# Shaping a Minibinder to the Ribonuclease VapC

Target, the bacterial ribonuclease VapC: MSKGFLLNTNVLSELMRPQPATQVLGWFALQTSTQLYTSSITHAEILAGIALLPPGKRRNALAEAASQIFEEDFLGRCFDFSGSAIAHYAQVRAQRQLAGKPIDTADAQIAAIALTTNLTLVTRNTKDFEGIDNLEIINPWQPH

Starting minibinder, 64 residues: GYTFLERKKILGEYILYLEKKKGKKLSKKEVEEVIEDFRENFEKFLEKWKEEVLPAEAEEEARR

Predicted structure:
Amino acid sequence: MSKGFLLNTNVLSELMRPQPATQVLGWFALQTSTQLYTSSITHAEILAGIALLPPGKRRNALAEAASQIFEEDFLGRCFDFSGSAIAHYAQVRAQRQLAGKPIDTADAQIAAIALTTNLTLVTRNTKDFEGIDNLEIINPWQPH
Amino acid sequence: GYTFLERKKILGEYILYLEKKKGKKLSKKEVEEVIEDFRENFEKFLEKWKEEVLPAEAEEEARR
């Protein structure tokens, strides 16, 4: 059975750029769309980044693109931080704190979602998620 | 217009079509060249996809 993918913020942000890294776009293009997921954490982070842009046509275009992505393309495949992810969040935070490598809140929530949904986390920053038990991680910037 | 995932699907289909035509996986450089065409002008890329991929799929379907 093929395992789905949870796209972290830096992956979706890269794909929204005018010229995404070729390895990232190539990996993305070859995945079955129904195996691709994201999270409300990533949605919030992308909208926050857009809100920090100066008012104008560029900000409006990015806001419209984000709306299409989250409300159409990923409709039904955007997980919230809730339910049994709460327990995984506590485990992730404790593991990283006790190891002396504290993880920020958004990353811990995303890791918790990946663990709860049994998805492979897709991110550029695999070191940000080191030492989290049972978390599968890939980095599309680095071919295997 | 074409959404984010629709464009992605078209790109992936064209890569797979080229691999089928070649009989093996594209090299890293070959994939980079396809992606560059895709990025430079999606409308032109879409026309290539319509002209090359769709007829090849129809030919495969007709074979029984």

The site on VapC was largely helical. Target residues L12, L15, M16, L25, F28, A65, I69 and F74 formed a hydrophobic surface, bordered by Q68 and the acidic E72 and D73. The P18–Q19–P20 loop, T22 and the stretch from G26 to S33 offered further side chains and backbone groups. The starting binder met this surface with its N-terminal loop and first two helices.

All structures and binding outcomes described here were computed, and none was measured. Each mutant was made from the best design so far, the incumbent, and compared with it. Substitutions always refer to the binder.

## 1. F4M + G12D + R39M

In the binder's first helix, F4 lay against target L12, L15, F28 and I69, while G12 grazed A29 and L30. In its second helix, R39 touched target Q19 and hydrogen-bonded to the P20 backbone. The mutant ranked far lower and could not be placed reliably. Losing the ring while setting a carboxylate beside nonpolar residues may have been responsible.

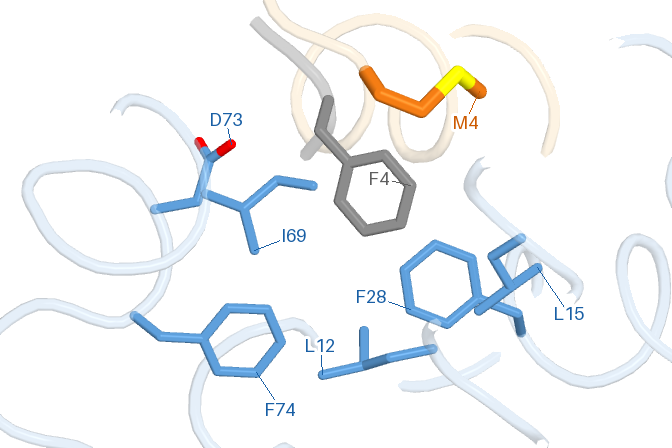
F4M overlaid on the incumbent's pose near target L15, F28 and I69, with the old side chain gray, the new one orange and target residues blue. Only one of the repeated predictions is pictured each time, with dashes for its possible hydrogen bonds; some don't hold up in repeat predictions, and the text doesn't count them.

## 2. Y2I + L16I + R39K

Binder Y2, in the opening loop, brushed target Q68; L16, in the first helix, rested on L30; and R39 held the P20 backbone. The ranking was essentially unchanged, and the incumbent stayed. Neither isoleucine made a lasting contact, but K39 kept the backbone hydrogen bond, and both it and binder E36 bonded to target T22. These gains plausibly offset the lost packing.

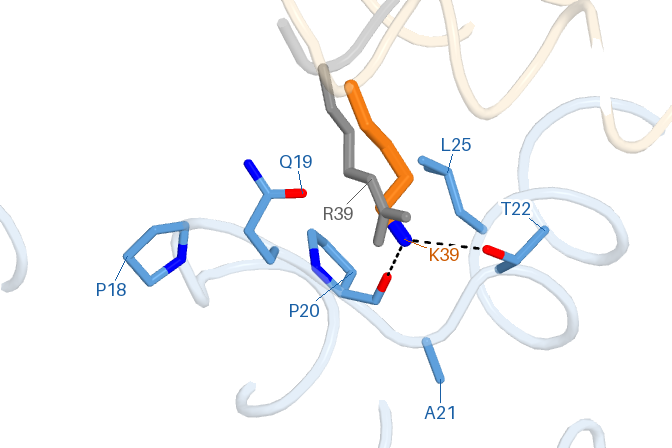
R39K beside target Q19, P20, T22 and L25.

## 3. F4R + L5R + L11V

Along the first helix, binder F4 covered the hydrophobic surface, L5 met target F28 and D73, and L11 met L25 and A29. The calculation strongly disfavored the mutant and gave no dependable pose. Bringing two charged guanidinium groups onto nonpolar surface probably carried a heavy desolvation cost.

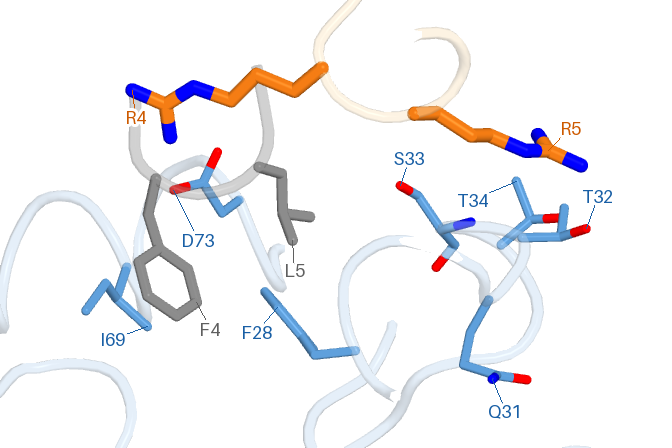
F4R + L5R overlaid on the incumbent's pose near target F28, I69 and D73.

## 4. K8H + L11R + R39I

Binder K8, in the first helix, lay along target F28, A29 and L36 and hydrogen-bonded to S33 and the Q31 backbone. Binder L11 touched target L25 and A29, and R39 bonded to P20. This combination ranked lower, with an uncertain pose. Histidine lacks lysine's reach and isoleucine has no side-chain donor, so both helices may have lost polar attachments.

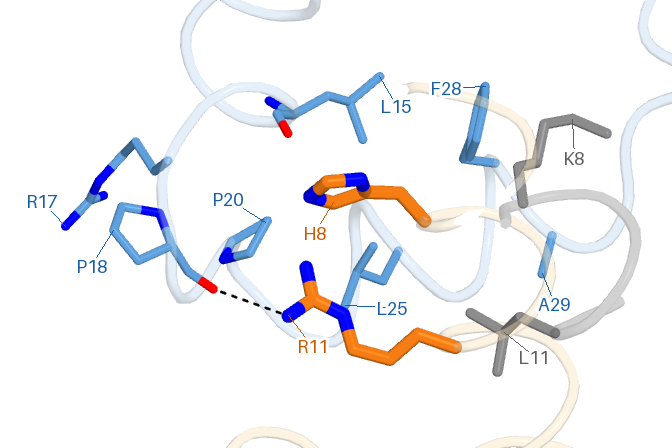
K8H + L11R among target P18, L25, F28 and A29.

## 5. F4Y + L5K + K8A

Binder F4, L5 and K8 all converged on target F28. Their replacement ranked far lower and left the binding mode unresolved. An added hydroxyl, a new charge and a truncation to alanine likely combined to strip that aromatic ring of its nonpolar cover.

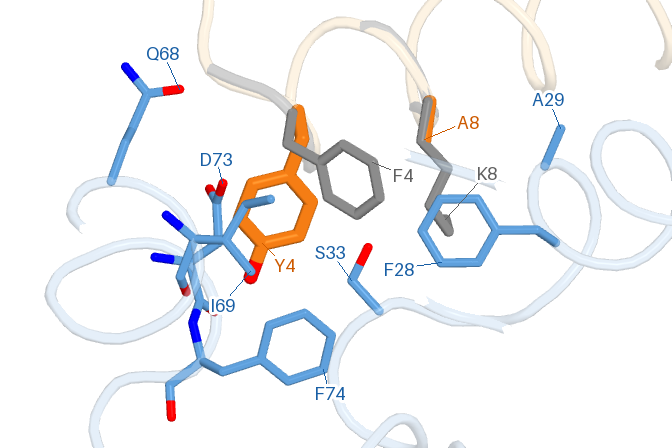
F4Y + K8A overlaid on the incumbent's pose near target F28, S33 and I69.

## 6. F4K + L5K + I35L

Binder F4 and L5 shared target F28, while I35, in the second helix, leaned on T22 and L25. The mutant was heavily disfavored, and no trustworthy complex emerged. Two lysines facing a hydrophobic surface seemed a likelier cause than the conservative I35L, although the effects were not separated.

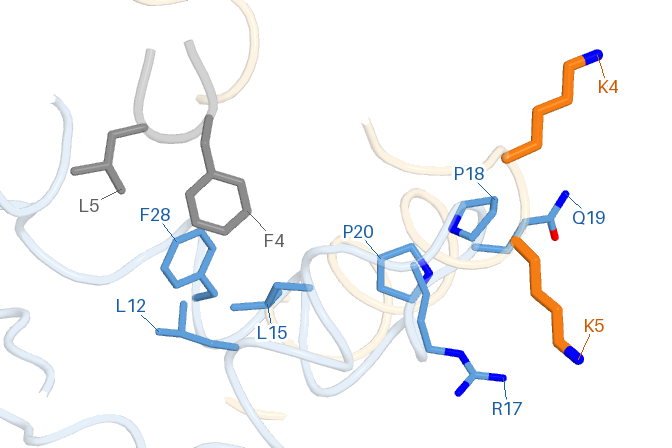
F4K + L5K overlaid on the incumbent's pose, with target L12, L15 and F28.

## 7. L5E + K8L + I15T

Binder L5 touched target F28 and D73, K8 bonded to Q31 and S33, and I15, farther along the first helix, rested on L30. The design ranked far below the incumbent and had no settled placement. Glutamate could have been repelled by target D73, and leucine could not reproduce lysine's side-chain hydrogen bonds.

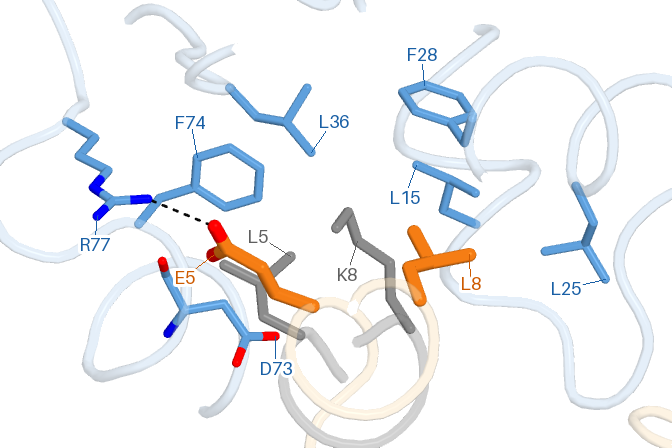
K8L + L5E near target F28, D73, F74 and R77.

## 8. L5H + K8L + R39M

Binder L5 packed against target F28, while K8 and R39 hydrogen-bonded to the target loops at Q31 and P20. The calculation disfavored this set and left its pose in doubt. It may have given up those bonds while making a packing position more polar.

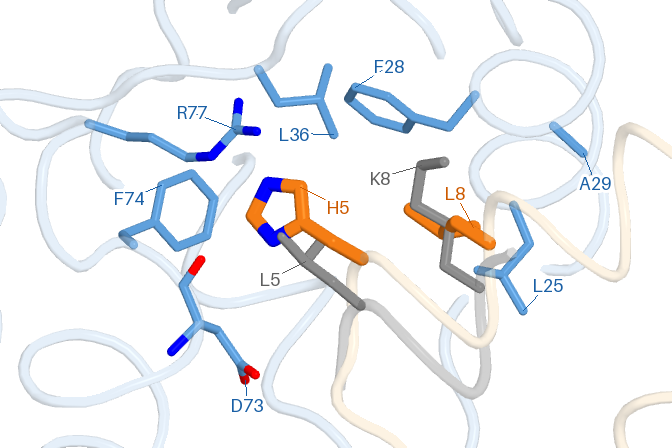
L5H + K8L beside target F28, A29 and D73.

## 9. F4P + I15K + L16R

Besides its ring contacts, binder F4 made a backbone hydrogen bond to target D73. Binder I15 and L16 both touched target L30. The mutant ranked far lower, without a credible pose. Proline has neither an aromatic ring nor an amide hydrogen, and the two basic side chains were presumably poor partners for a leucine.

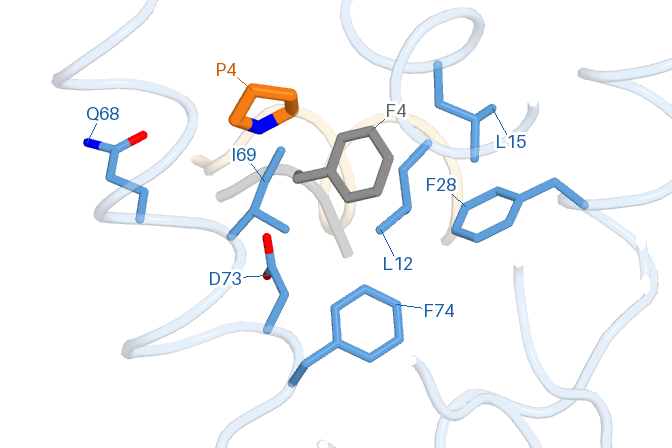
F4P among target L15, F28, I69 and D73.

## 10. F4M + L11R + E32P

Binder F4 occupied the hydrophobic surface, L11 touched target L25 and A29, and E32, in the second helix, touched T22. The mutant ranked about level with the incumbent and was not retained. The binder shifted: M4 reached target M16, A65 and I69, R11 kept L25 and bonded to the P18 backbone, and P32 made no steady contact. Binder L5 traded target F28 for I69, and K8 left F28 and A29. The new arrangement apparently returned about as much as it cost.

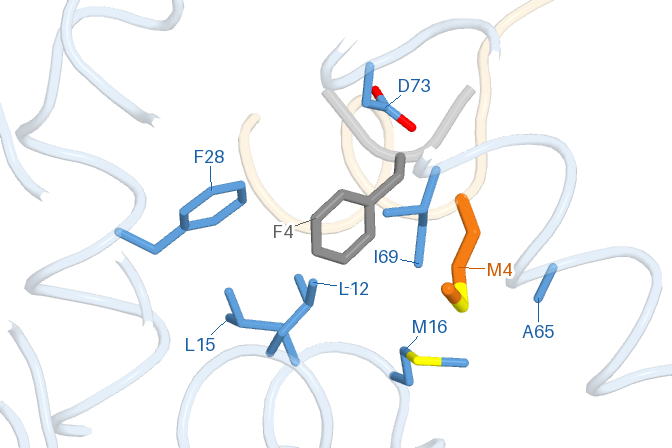
F4M near target M16, F28, A65 and I69.

## 11. T3Y + G12Q + R39V

In the opening loop, binder T3 touched target Q68 and hydrogen-bonded to D73. Binder G12 skimmed target A29 and L30, and R39 bonded to P20. The result ranked lower and could not be positioned with confidence. Loss of the small threonine hydroxyl and the arginine donor was a plausible cause, as was added bulk at position 12.

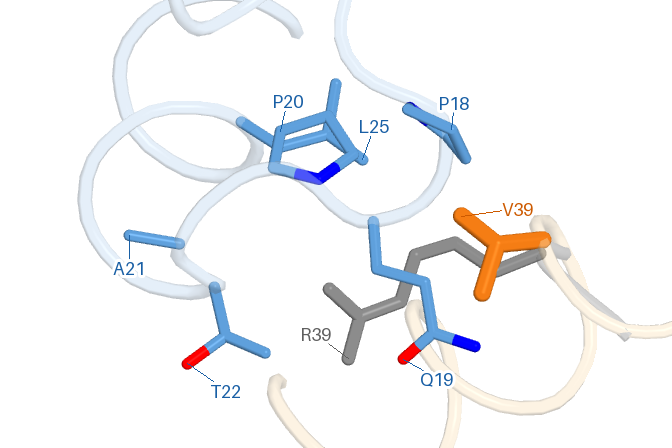
R39V overlaid on the incumbent's pose beside target Q19, P20 and T22.

## 12. F4H + I15V + E19N

Binder F4 lay on target L12, L15, F28 and I69, and I15 on L30, whereas E19, in the first helix, had no regular partner. The mutant was disfavored, and its pose was uncertain. Smaller side chains at positions 4 and 15 may have given up packing with nothing here to compensate, but no reliable contacts were available to explain the result.

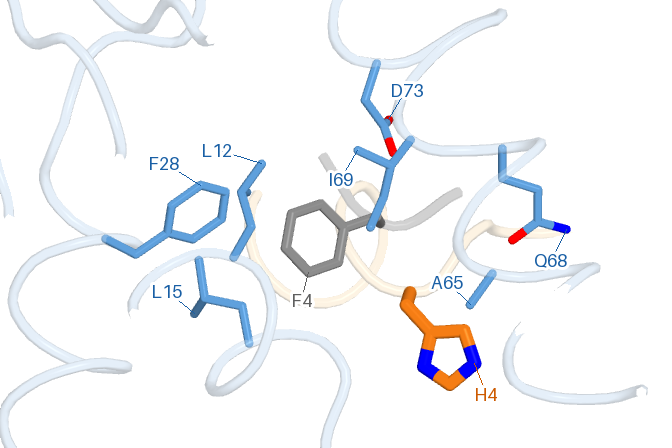
F4H among target L12, L15, F28 and I69.

## 13. F4H + K8M + I15V

Binder F4 and K8 both touched target F28, with K8 also bonded to Q31 and S33, and binder I15 lay on target L30. The calculation strongly favored this mutant, which became the incumbent.

The pose shifted. Binder H4 hydrogen-bonded to the target L15 backbone, packed against A65, Q68 and I69, and bonded through its own backbone to Q68. Binder M8 lay on target F28, V15 only grazed T22, and the unchanged L5 now nestled among L15, F28, I69, D73 and F74. Fuller burial of L5 and the histidine's new bonds probably contributed. Mutant 12 had shared F4H + I15V, suggesting that methionine enabled the rearrangement, although that mutant had also carried E19N.

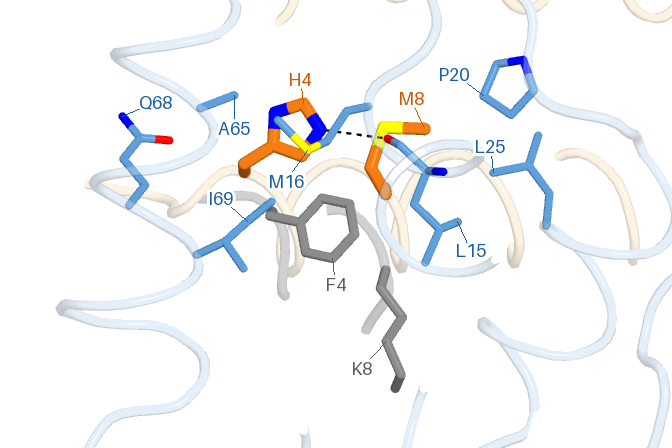
F4H + K8M with target L15, L25, A65, Q68 and I69.

## 14. L5I + K9W + V15S

Binder L5 now sat within the hydrophobic cluster. Farther along the helix, K9 touched target F28 and bonded to the A29 and Q31 backbones, and V15 brushed T22. The mutant ranked far lower, with no reliable pose. Beta-branched isoleucine may have fitted poorly in leucine's place, and a rigid indole was unlikely to preserve lysine's bonds.

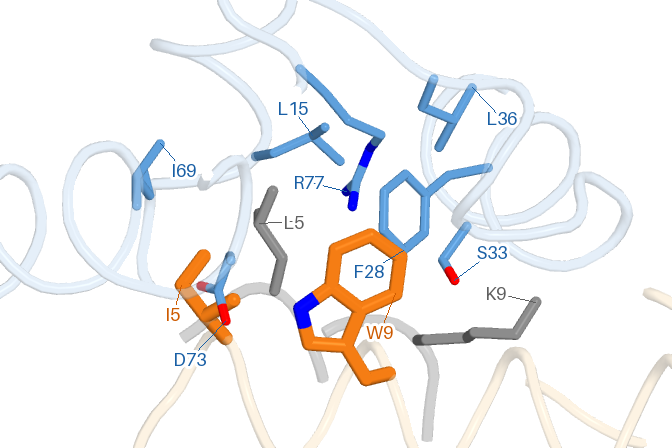
L5I + K9W near target L15, F28, S33 and I69.

## 15. L5K + L11I + V31I

Binder L5 contacted target L15, F28, I69, D73 and F74; L11 touched L25; and V31, in the second helix, grazed T22. This combination was strongly disfavored and yielded no convincing complex. As the other two substitutions were conservative, a charge in the hydrophobic cluster was the likeliest liability.

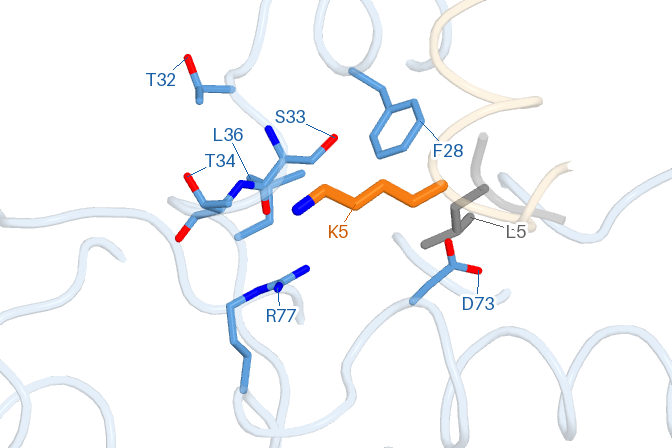
L5K overlaid on the incumbent's pose near target F28, D73 and R77.

## 16. E13S + V31G + E36D

Binder E13, in the first helix, lightly touched target A29. In the second helix, V31 grazed target T22 and E36 had no consistent contact. The mutant ranked higher and became the incumbent. Binder D36 hydrogen-bonded to target Q19, while S13 and G31 remained marginal. Elsewhere, binder M8 gained target L15 and L25 and V15 settled on T22, although K9 lost its bond to A29. Shorter side chains at the rim may together have allowed closer seating.

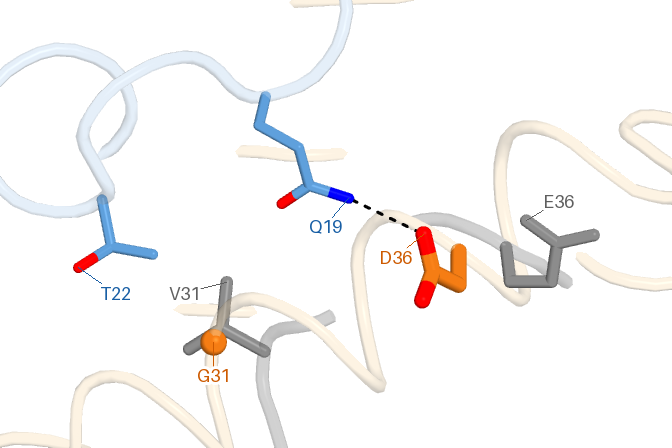
V31G + E36D beside target Q19 and T22.

## 17. G1S + H4F + R39H

Binder G1 had no steady partner, H4 bonded to target L15 and Q68, and R39 rested on P18. The calculation showed no clear preference, so the incumbent stayed. Binder F4 packed against target L15, M16, A65, Q68 and I69 and kept the backbone bond to Q68, while H39 bonded to the P18 backbone. Binder L5 and M8 both lost target L15. Broader packing by the ring may have helped balance those losses and the missing H4 side-chain bond.

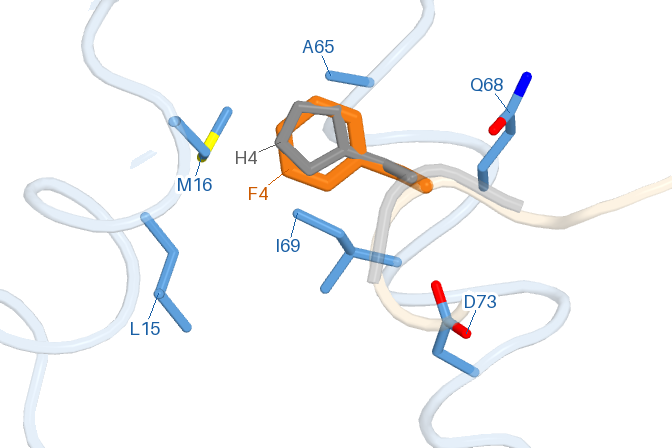
H4F among target L15, M16, A65, Q68 and I69.

## 18. T3S + L5R + I35Q

Binder T3 touched target E72 and bonded to D73, L5 filled the hydrophobic cluster, and I35 lay against Q19, P20 and L25. The mutant ranked far lower. Binder S3 kept the bond to target D73, and Q35 bonded to the P20 backbone but left L25. Binder R5 retained target F28 and bonded to D73, yet lost L15, I69 and F74 and approached the like-charged R77. New hydrogen bonds apparently could not repay the lost packing and the repulsion.

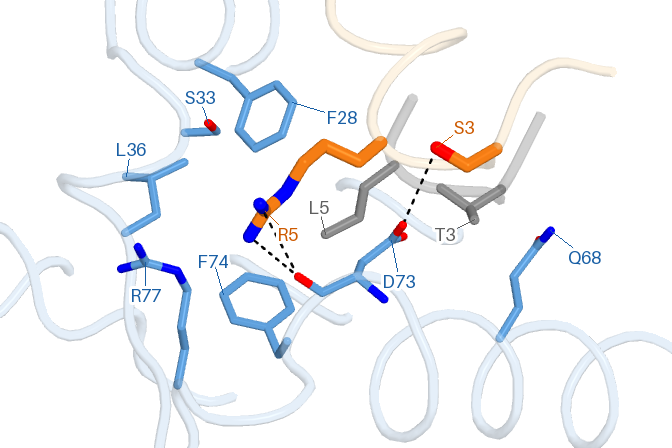
L5R + T3S near target F28, S33, D73 and R77.

## 19. M8R + L11K + V15K

Binder M8 touched target L15, L25 and F28, L11 touched L25, and V15 touched T22. The calculation heavily disfavored the mutant and found no secure pose. Three positive charges along one helical face probably resisted burial and repelled one another.

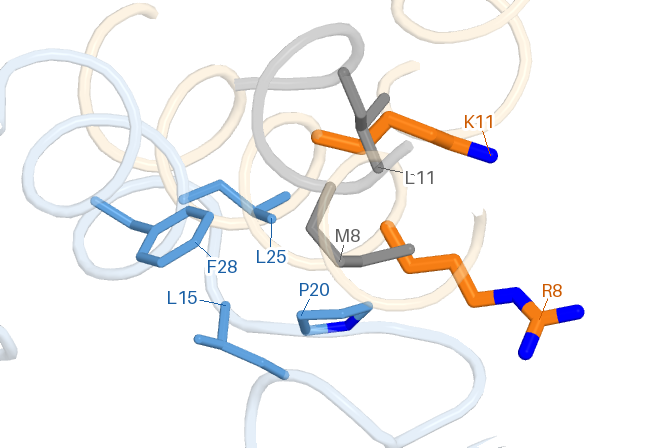
M8R + L11K overlaid on the incumbent's pose near target L15, L25 and F28.

## The resulting design and the preferences of the site

The best design was mutant 16: GYTHLERMKILGSYVLYLEKKKGKKLSKKEGEEVIDDFRENFEKFLEKWKEEVLPAEAEEEARR

It carried F4H + K8M + I15V from mutant 13, together with E13S + V31G + E36D. It ranked far higher than the start, and its interface was predicted with confidence.

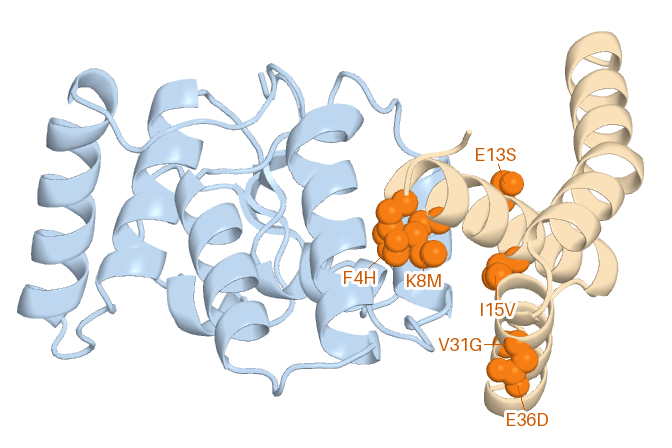
The final complex, with the target pale blue, the binder pale orange and side chains that differ from the start as orange spheres.

The predictions favored a nonpolar center on the binder's first helix: leucine at position 5 against target L15, F28, I69 and F74, and methionine at position 8 across L15, L25 and F28. Binder L11, V15, L16 and I35 extended this packing toward target L25, T22, L30 and P20. Position 4 suited a flat ring, either histidine bonding to the target L15 backbone or, in a similarly ranked mutant, phenylalanine.

At the rim, the predictions favored hydrogen bonds: a small hydroxyl side chain at binder position 3 for target D73, lysine at 9 for the Q31 backbone, and aspartate at 36 for Q19. Position 39 accommodated arginine, lysine or histidine beside the target's P18–P20 loop.

Because substitutions always came in groups, these assignments remained inferences. The clearest things to avoid were replacing binder L5, which accompanied a lower rank every time, and crowding charges onto the first helix's nonpolar face. Predicted binding was best when polar contacts surrounded an intact hydrophobic center.